Point mutations in a nanobody against a flavin reductase-like protein

The target was a flavin reductase-like domain-containing protein from Gammaproteobacteria.

Target sequence: MYLLLGYSSISRMLQTSLGLKYMIDQSTIDLRKAFGNFATGITVITTVDNIGSPQGITVNSFSTVSLKPPLISWCIGREAKLFNLFKKTEYFAVNILSNNQRSVSELFASSKENKFSEQKWYHGAKNLPLLDNCACQFLCSTEHRYPGGDHLILIGRVMQINDNGYLPLIYHGGNYQELK

Starting nanobody: EVQLVESGGGLVQPGGSLRLSCAASGFTFNKYAMYWVRQAPGKGLEWVATIFLRGDLTYYVDSVKGRFTISRDNAKKSLYLQMNSLRAEDTAVYYCARNLNPRTVILPNGLLNLYRGQGTLVTVSS

In silico complex, binder last:
């Protein structure tokens, strides 16, 4: 039960948009801990909804797929608030967070309203929301969608790269880390 | 002052070859991805090829893959386009181009907000 062990931090992670929303279960907690051995960056995936409003979600599932054509992948949980939006979106941006953007990661993982009023951002190509001060950004068209169990796998074709070269925010073992 | 000066255009028969050159000045050439774009008569601007800063990665529009080769010489501040197996539909004014922002790279289907030169005409006709 959460009250007796450090599972309370794991339980909070289960309630986030990081794609790990599960019922509390010891075998699921152990699997999530094992997955956490793989260090990742953190991204906020952004798009516009059907009325043109900016939307975004924190994920750590970003990966590269191909250089020619230039393809990337990321996954969204089927129970995520924005699932139906990303199921249909034609374009999205990958905002790779910099090492000083932990609070941005936490904001876009939360259920808070008005997330874009608390951040500096602008519209890029295809009206895509782009967050300021990111390490790197990929503006993508959606190429493919594949089922991945309790997630949907999105493949993006990269149309534009903004590379500021800042040090990235790192996530490992359920914790934020910094590169030296 | 940023300058991009294209050369090497001309009249060529179908199946022929041309090599376009672009001399760059007024900016730090090796900090920018570079591009060839073209405009056929009465048509809009079309992206042709992209080359990254060190020349290690290149991208082409599908209609020219296997026929065109983009290259650069950073020491000479020069960009090149080798065009082989030319077709009538390759007839266009060809422009050397650079990003407005050095940290941005445009890839296939990206928006073409680029600084470009005056162009060089390539005519493919029998």
């Amino acid at each position: 039960m959460y009250l007796l062990l450090g599972y309370s931090s794991i339980s909070r992670m289960l309630q986030t948009s990081l794609g790990l929303k599960y019922m509390i279960d010891q075998s699921t907690i152990d699997l999530r801990k094992a997955f956490g051995n793989f260090a990742t960056g953190i991204t906020v995936i952004t798009t516009v909804d059907n009325i043109g409003s900016p939307q975004g979600i924190t994920v750590n599932s970003f990966s590269t797929v191909s250089l020619k054509p230039p393809l990337i992948s990321w996954c969204i949980g089927r129970e995520a608030k924005l699932f139906n939006l990303f199921k249909k979106t034609e374009y999205f941006a990958v905002n790779i967070l910099s090492n000083n953007q932990r609070s941005v990661s936490e904001l876009f993982a939360s259920s808070k309203e008005n997330k874009f009023s608390e951040q500096k951002w602008y519209h890029g190509a295809k009206n895509l929301p782009l967050l300021d001060n990111c390490a790197c950004q990929f503006l993508c068209s959606t190429e493919h969608r594949y089922p991945g169990g309790d997630h949907l796998i999105l493949i993006g074709r990269v149309m534009q790269i903004n590379d500021n070269g800042y040090l990235p925010l790192i996530y490992h073992g359920g914790n934020y880390q910094e590169l030296k | 002052e940023v300058q991009l000066v294209e050369s090497g255009g001309g009249l060529v028969q179908p199946g022929g070859s041309l090599r376009l050159s672009c001399a760059a000045s007024g900016f730090t050439f090796n900090k920018y991805a570079m591009y060839w774009v073209r405009q056929a008569p009465g048509k809009g601007l079309e992206w042709v090829a992209t080359i990254f800063l060190r020349g290690d990665l290149t991208y082409y529009v599908d209609s020219v893959k296997g026929r065109f080769t983009i290259s650069r010489d950073n020491a000479k501040k020069s960009l090149y386009l080798q065009m082989n197996s030319l077709r009538a539909e390759d007839t266009a004014v060809y422009y050397c181009a650079r990003n407005l922002n050095p940290r941005t790279v445009i890839l296939p289907n990206g928006l073409l907000n680029l600084y470009r030169g005056q162009g060089t005409l390539v005519t493919v006709s029998s």

The site centred on the target strand from Val158 to Asp163, along with Ala125 and a loop carrying Leu67, Lys68 and Pro70. The nanobody's CDR3 lay along that strand, where its Arg103, Val105 and Leu107 formed backbone hydrogen bonds, while CDR2 met the loop. Numbering is sequential along each chain, with no antibody scheme.

All structures and outcomes here were computed predictions, and none was verified by measurement. Each mutant was compared with the parent, meaning the best design at that point.

1. Leucine 112 to glutamine, in CDR3, scored far below the parent. The leucine had no steady contact with the target, yet the mutant could not be placed reliably, so the contacts did not explain the drop.

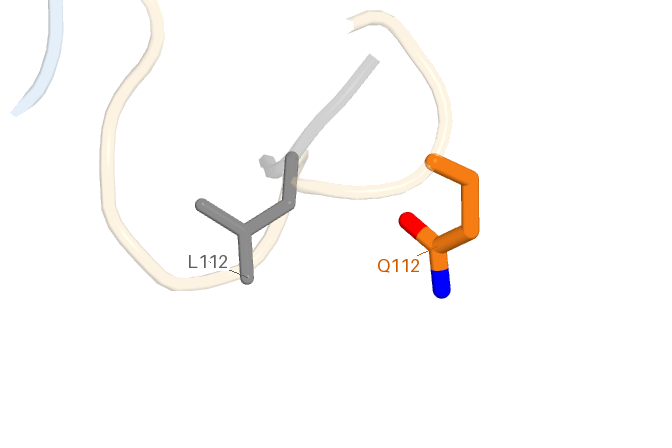
Leucine 112 to glutamine overlaid on the parent's pose, with the old side chain gray and the new one orange; target residues, blue elsewhere, are too distant to be drawn. Throughout, dashed lines are the polar contacts of just the one model drawn; some don't hold up in repeat predictions, and the text doesn't count them.

2. Glycine 110 to valine, also in CDR3, had a strongly negative predicted effect. Glycine had only grazed target Met159, and with valine no convincing complex emerged. The loop, as it then stood, may have been unable to accommodate a branched side chain.

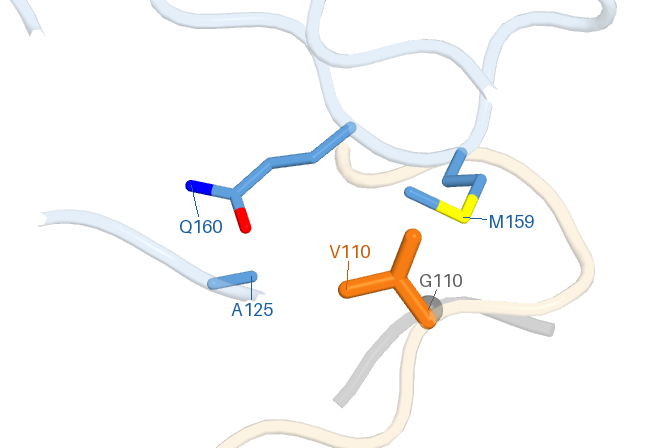
Glycine 110 to valine overlaid on the parent's pose, with target Ala125, Met159 and Gln160.

3. Proline 108 to alanine made the modelled interaction much stronger, and this CDR3 mutant became the parent. Proline had only brushed target Met159, whereas alanine rested against it and formed a backbone hydrogen bond with it. Proline lacks an amide hydrogen and restricts the backbone, so replacing it probably let CDR3 pair further along the strand. The gain came despite binder Lys65 now lying near the similarly charged target Arg157.

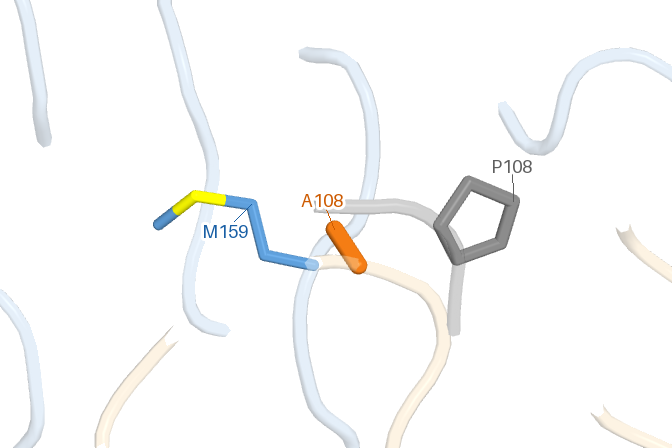
Proline 108 to alanine, beside target Met159.

4. Arginine 103 to lysine scored about level with the parent, so arginine stayed. Lysine kept the backbone hydrogen bond to target Asp163 but lost arginine's packing against Asp163 and Asn164, and its hydrogen bond to the Asn164 backbone. Those extra contacts apparently counted for little.

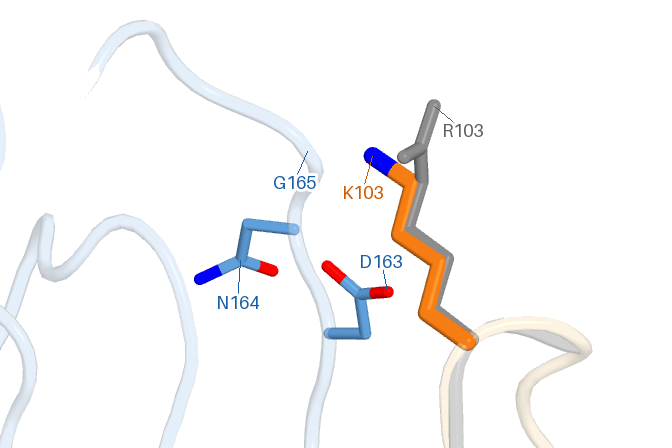
Arginine 103 to lysine, with target Asp163, Asn164 and Gly165.

5. Valine 105 to tryptophan gave a poorer predicted binder. The backbone bond to target Ile161 survived, and tryptophan added contact with Ile161 and Asp163, but binder Thr104 lost its hydrogen bond to target Asn162. The bulky ring may have nudged its neighbour out of position.

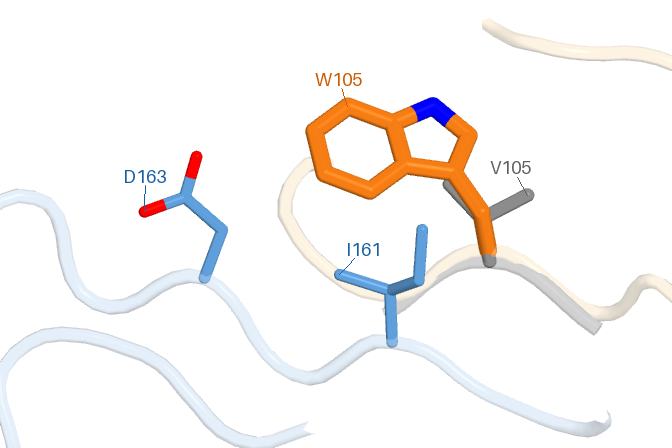
Valine 105 to tryptophan, with target Ile161 and Asp163.

6. With the mutation of leucine 107 to aspartate, the modelled interaction became far weaker. Leucine had nestled among target Pro70, Val158, Met159 and Ile161 while bonding to the Met159 backbone. The mutant had no dependable binding geometry, probably because burying a charge in that hydrophobic patch was too costly.

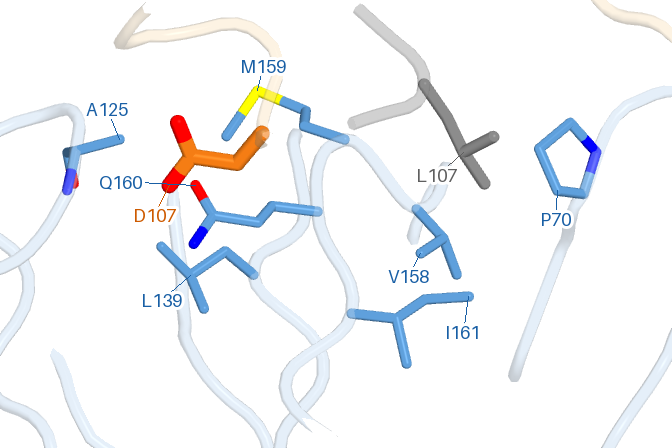
Leucine 107 to aspartate overlaid on the parent's pose, with target residues including Pro70, Val158, Met159 and Ile161.

7. Tyrosine 59 to alanine, in CDR2, scored far below the parent. Tyrosine had hydrogen-bonded to the backbone of target Leu67 and leaned against Lys68 and Pro70. With only a methyl group there, the nanobody's placement became uncertain, suggesting that tyrosine anchored it to this loop.

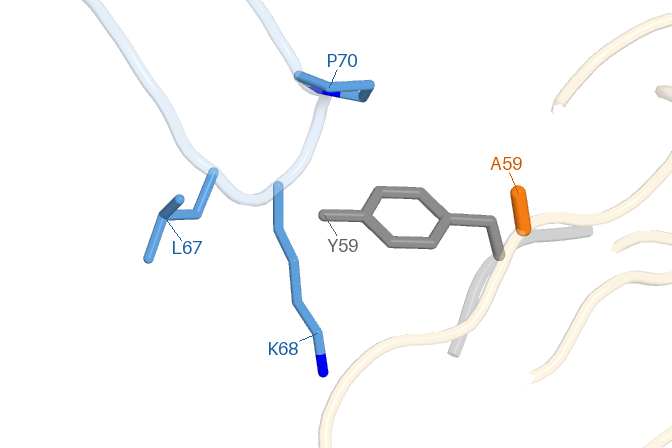
Tyrosine 59 to alanine, with target Leu67, Lys68 and Pro70.

8. For leucine 111 to tyrosine, the predicted effect was neutral, and leucine was retained. It had touched target Ala125, while tyrosine found no lasting partner, so this CDR3 contact seemed dispensable.

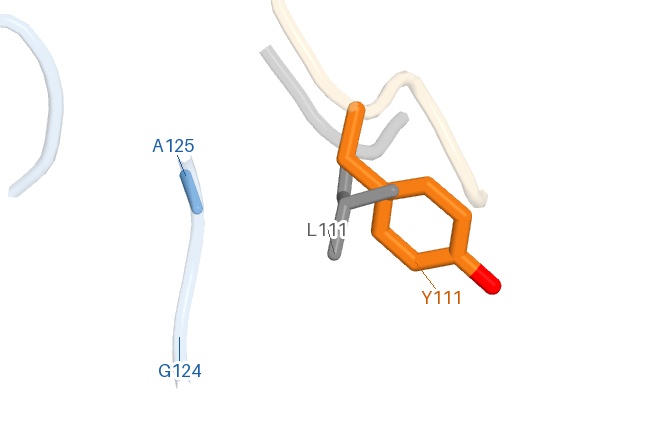
Leucine 111 to tyrosine, with target Gly124 and Ala125.

9. Valine 105 to leucine produced a much poorer predicted binder. Valine had paired with the backbone of target Ile161, but the mutant settled into no clear arrangement. Valine branches at its beta carbon, which favors an extended strand, and leucine's more distant branch may have supported that shape less well.

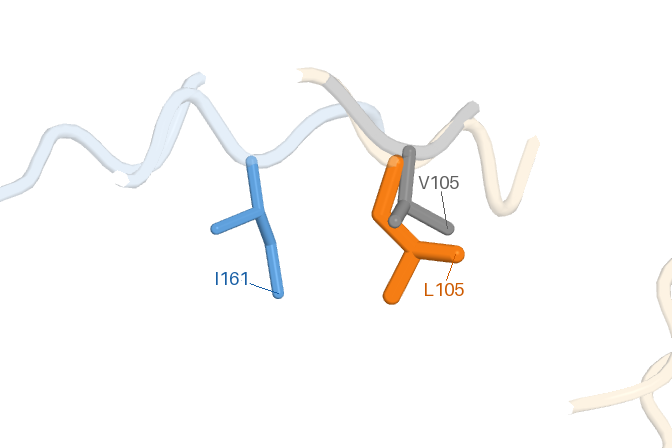
Valine 105 to leucine, beside target Ile161.

10. Alanine 108 to phenylalanine had a negative predicted effect. Phenylalanine reached target Arg157 and Val158 as well as Met159, but the backbone hydrogen bond to Met159 disappeared. The broader contact apparently did not make up for the lost pairing.

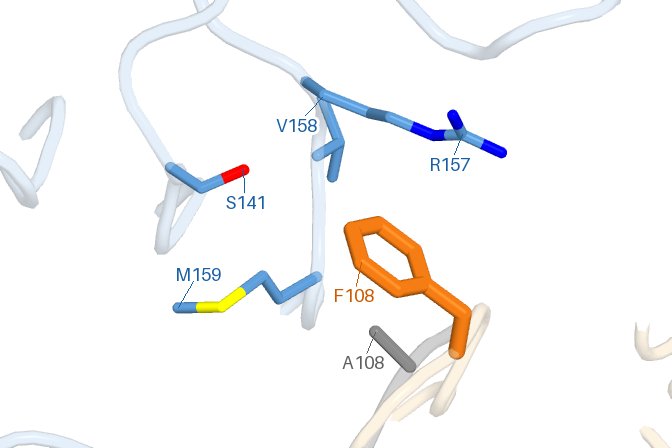
Alanine 108 to phenylalanine, with target Ser141, Arg157, Val158 and Met159.

11. Changing isoleucine 106 to leucine weakened the modelled interaction. Isoleucine had lain against target Gln160, whereas leucine made only glancing contact with Met159. The two are the same size, so shape, perhaps beta branching again, was the likely cause in this stretch of CDR3.

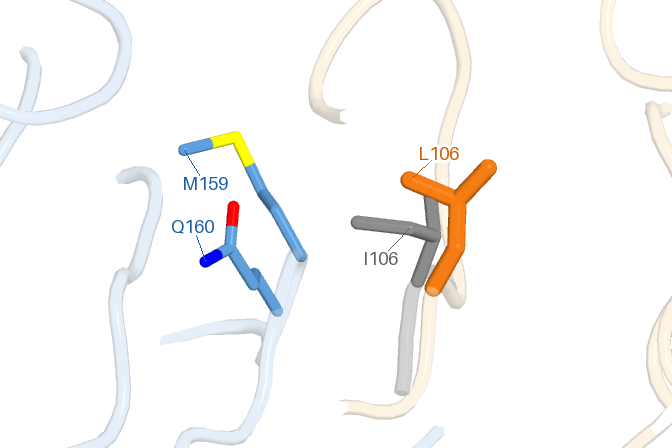
Isoleucine 106 to leucine, with target Met159 and Gln160.

12. Glycine 110 to valine, now on the parent carrying Ala108, scored above that parent and was carried forward. Glycine had made no consistent contact here, while valine set its hydrophobic side chain against target Ala125 and Met159. Only position 108 distinguished this from mutant 2, so replacing the proline had reversed the outcome, plausibly by repositioning the loop.

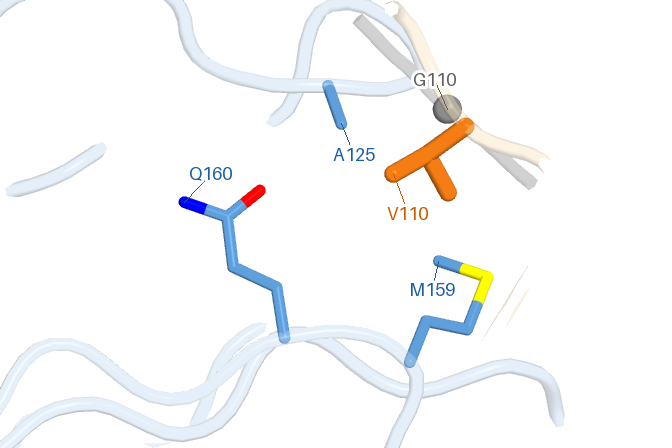
Glycine 110 to valine, with target Ala125, Met159 and Gln160.

13. Tyrosine 59 to glutamate was a poorer predicted binder than the new parent. Glutamate formed a salt bridge with target Arg157 but gave up the hydrogen bond to Leu67 and the contact with Pro70. The charge pair seemed an inadequate substitute for the ring's hold on the target loop.

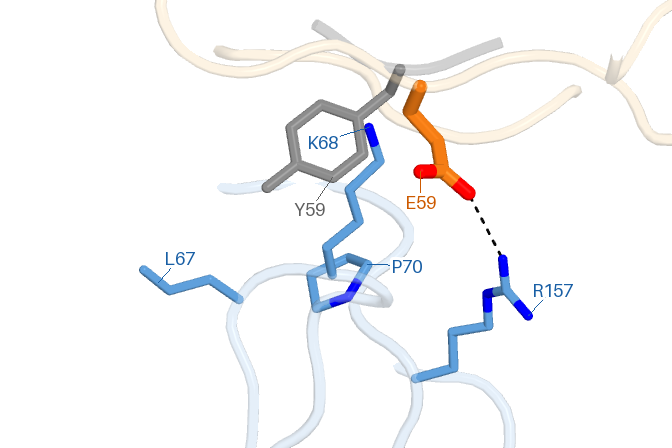
Tyrosine 59 to glutamate, with target Leu67, Lys68, Pro70 and Arg157.

14. Leucine 112 to glutamine, this time alongside Ala108 and Val110, had a positive predicted effect, and the mutant became the parent. Leucine still lacked a stable partner, but glutamine, with its polar amide, hydrogen-bonded to target Gln160. The contrast with mutant 1 suggested that the altered loop brought it within reach, although the roles of the two earlier mutations were not separated.

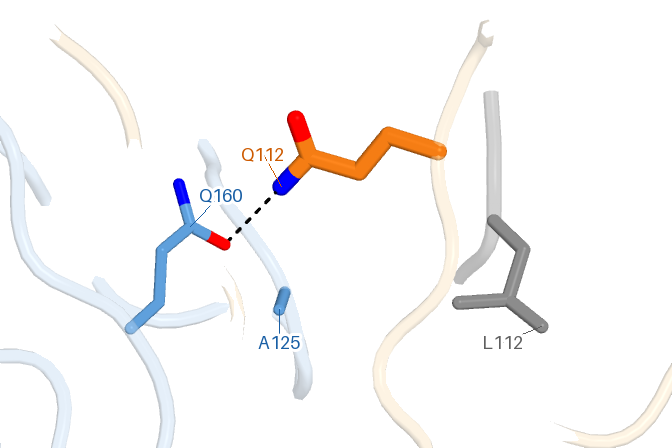
Leucine 112 to glutamine, with target Ala125 and Gln160.

15. Valine 110 to phenylalanine left the modelled interaction much weaker. Valine had fitted against target Ala125 and Met159, and no trustworthy complex was predicted for its replacement. The ring was probably too large for that space.

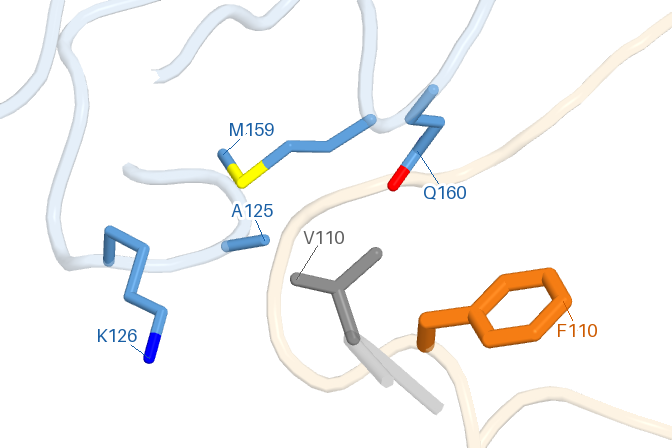
Valine 110 to phenylalanine overlaid on the parent's pose, with target Ala125, Lys126, Met159 and Gln160.

16. Valine 105 to isoleucine scored about the same as the parent and was not adopted. The backbone bond to target Ile161 persisted, and binder Leu107 gained contact with that residue. Isoleucine is beta-branched, unlike leucine and tryptophan, which supported the idea that strand-favoring shape mattered here.

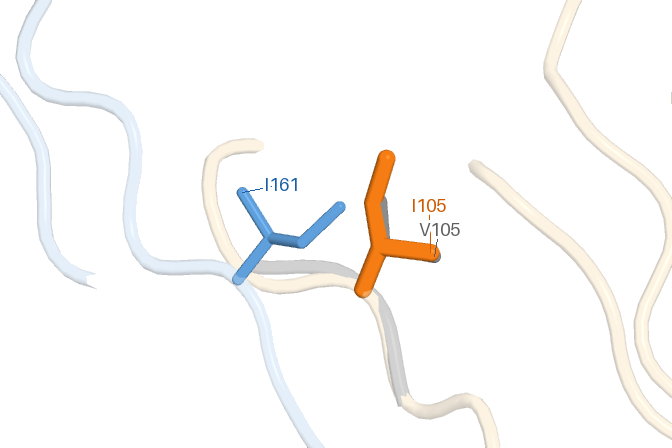
Valine 105 to isoleucine, beside target Ile161.

The best design overall was mutant 14, which combined proline 108 to alanine, glycine 110 to valine and leucine 112 to glutamine. It was a far better predicted binder than the start, and its interface was modelled with confidence.

Final nanobody: EVQLVESGGGLVQPGGSLRLSCAASGFTFNKYAMYWVRQAPGKGLEWVATIFLRGDLTYYVDSVKGRFTISRDNAKKSLYLQMNSLRAEDTAVYYCARNLNPRTVILANVLQNLYRGQGTLVTVSS

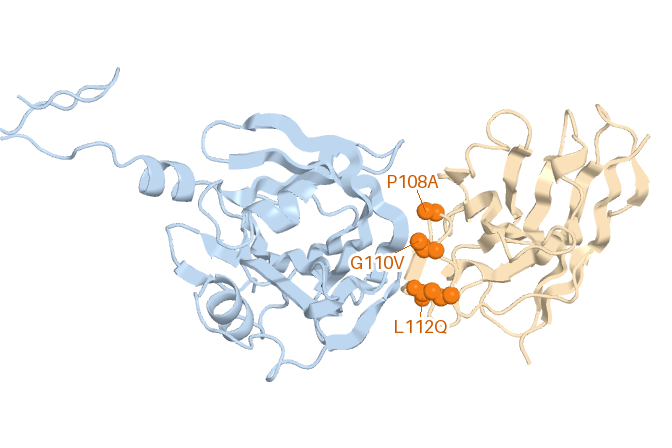
The whole final complex, with the target pale blue, the nanobody pale orange and its changed side chains, Ala108, Val110 and Gln112, as orange spheres.

Against this target, the predictions favored a CDR3 that paired with the strand, backbone to backbone, through binder positions 103, 105 and 107. Arginine or lysine served at 103, and Thr104 supplied a hydrogen bond to target Asn162. Beta-branched residues did best at the next two positions, with valine or isoleucine at 105 and isoleucine at 106. Two binder side chains appeared to act as anchors: Leu107 in the hydrophobic patch by target Pro70 and Val158, and Tyr59 on the target loop around Leu67.

Further along CDR3, the predictions preferred a small residue with a free backbone amide at 108, a compact hydrophobic one at 110 and a hydrogen-bonding glutamine at 112, while 111 accepted leucine or tyrosine. These preferences depended on context, since Val110 helped only once Ala108 was present, and Gln112 helped on the parent that carried both. The choices to avoid were proline at 108, large aromatic rings at 105, 108 or 110, leucine at 105 or 106, a negative charge at 107, and the loss of Tyr59.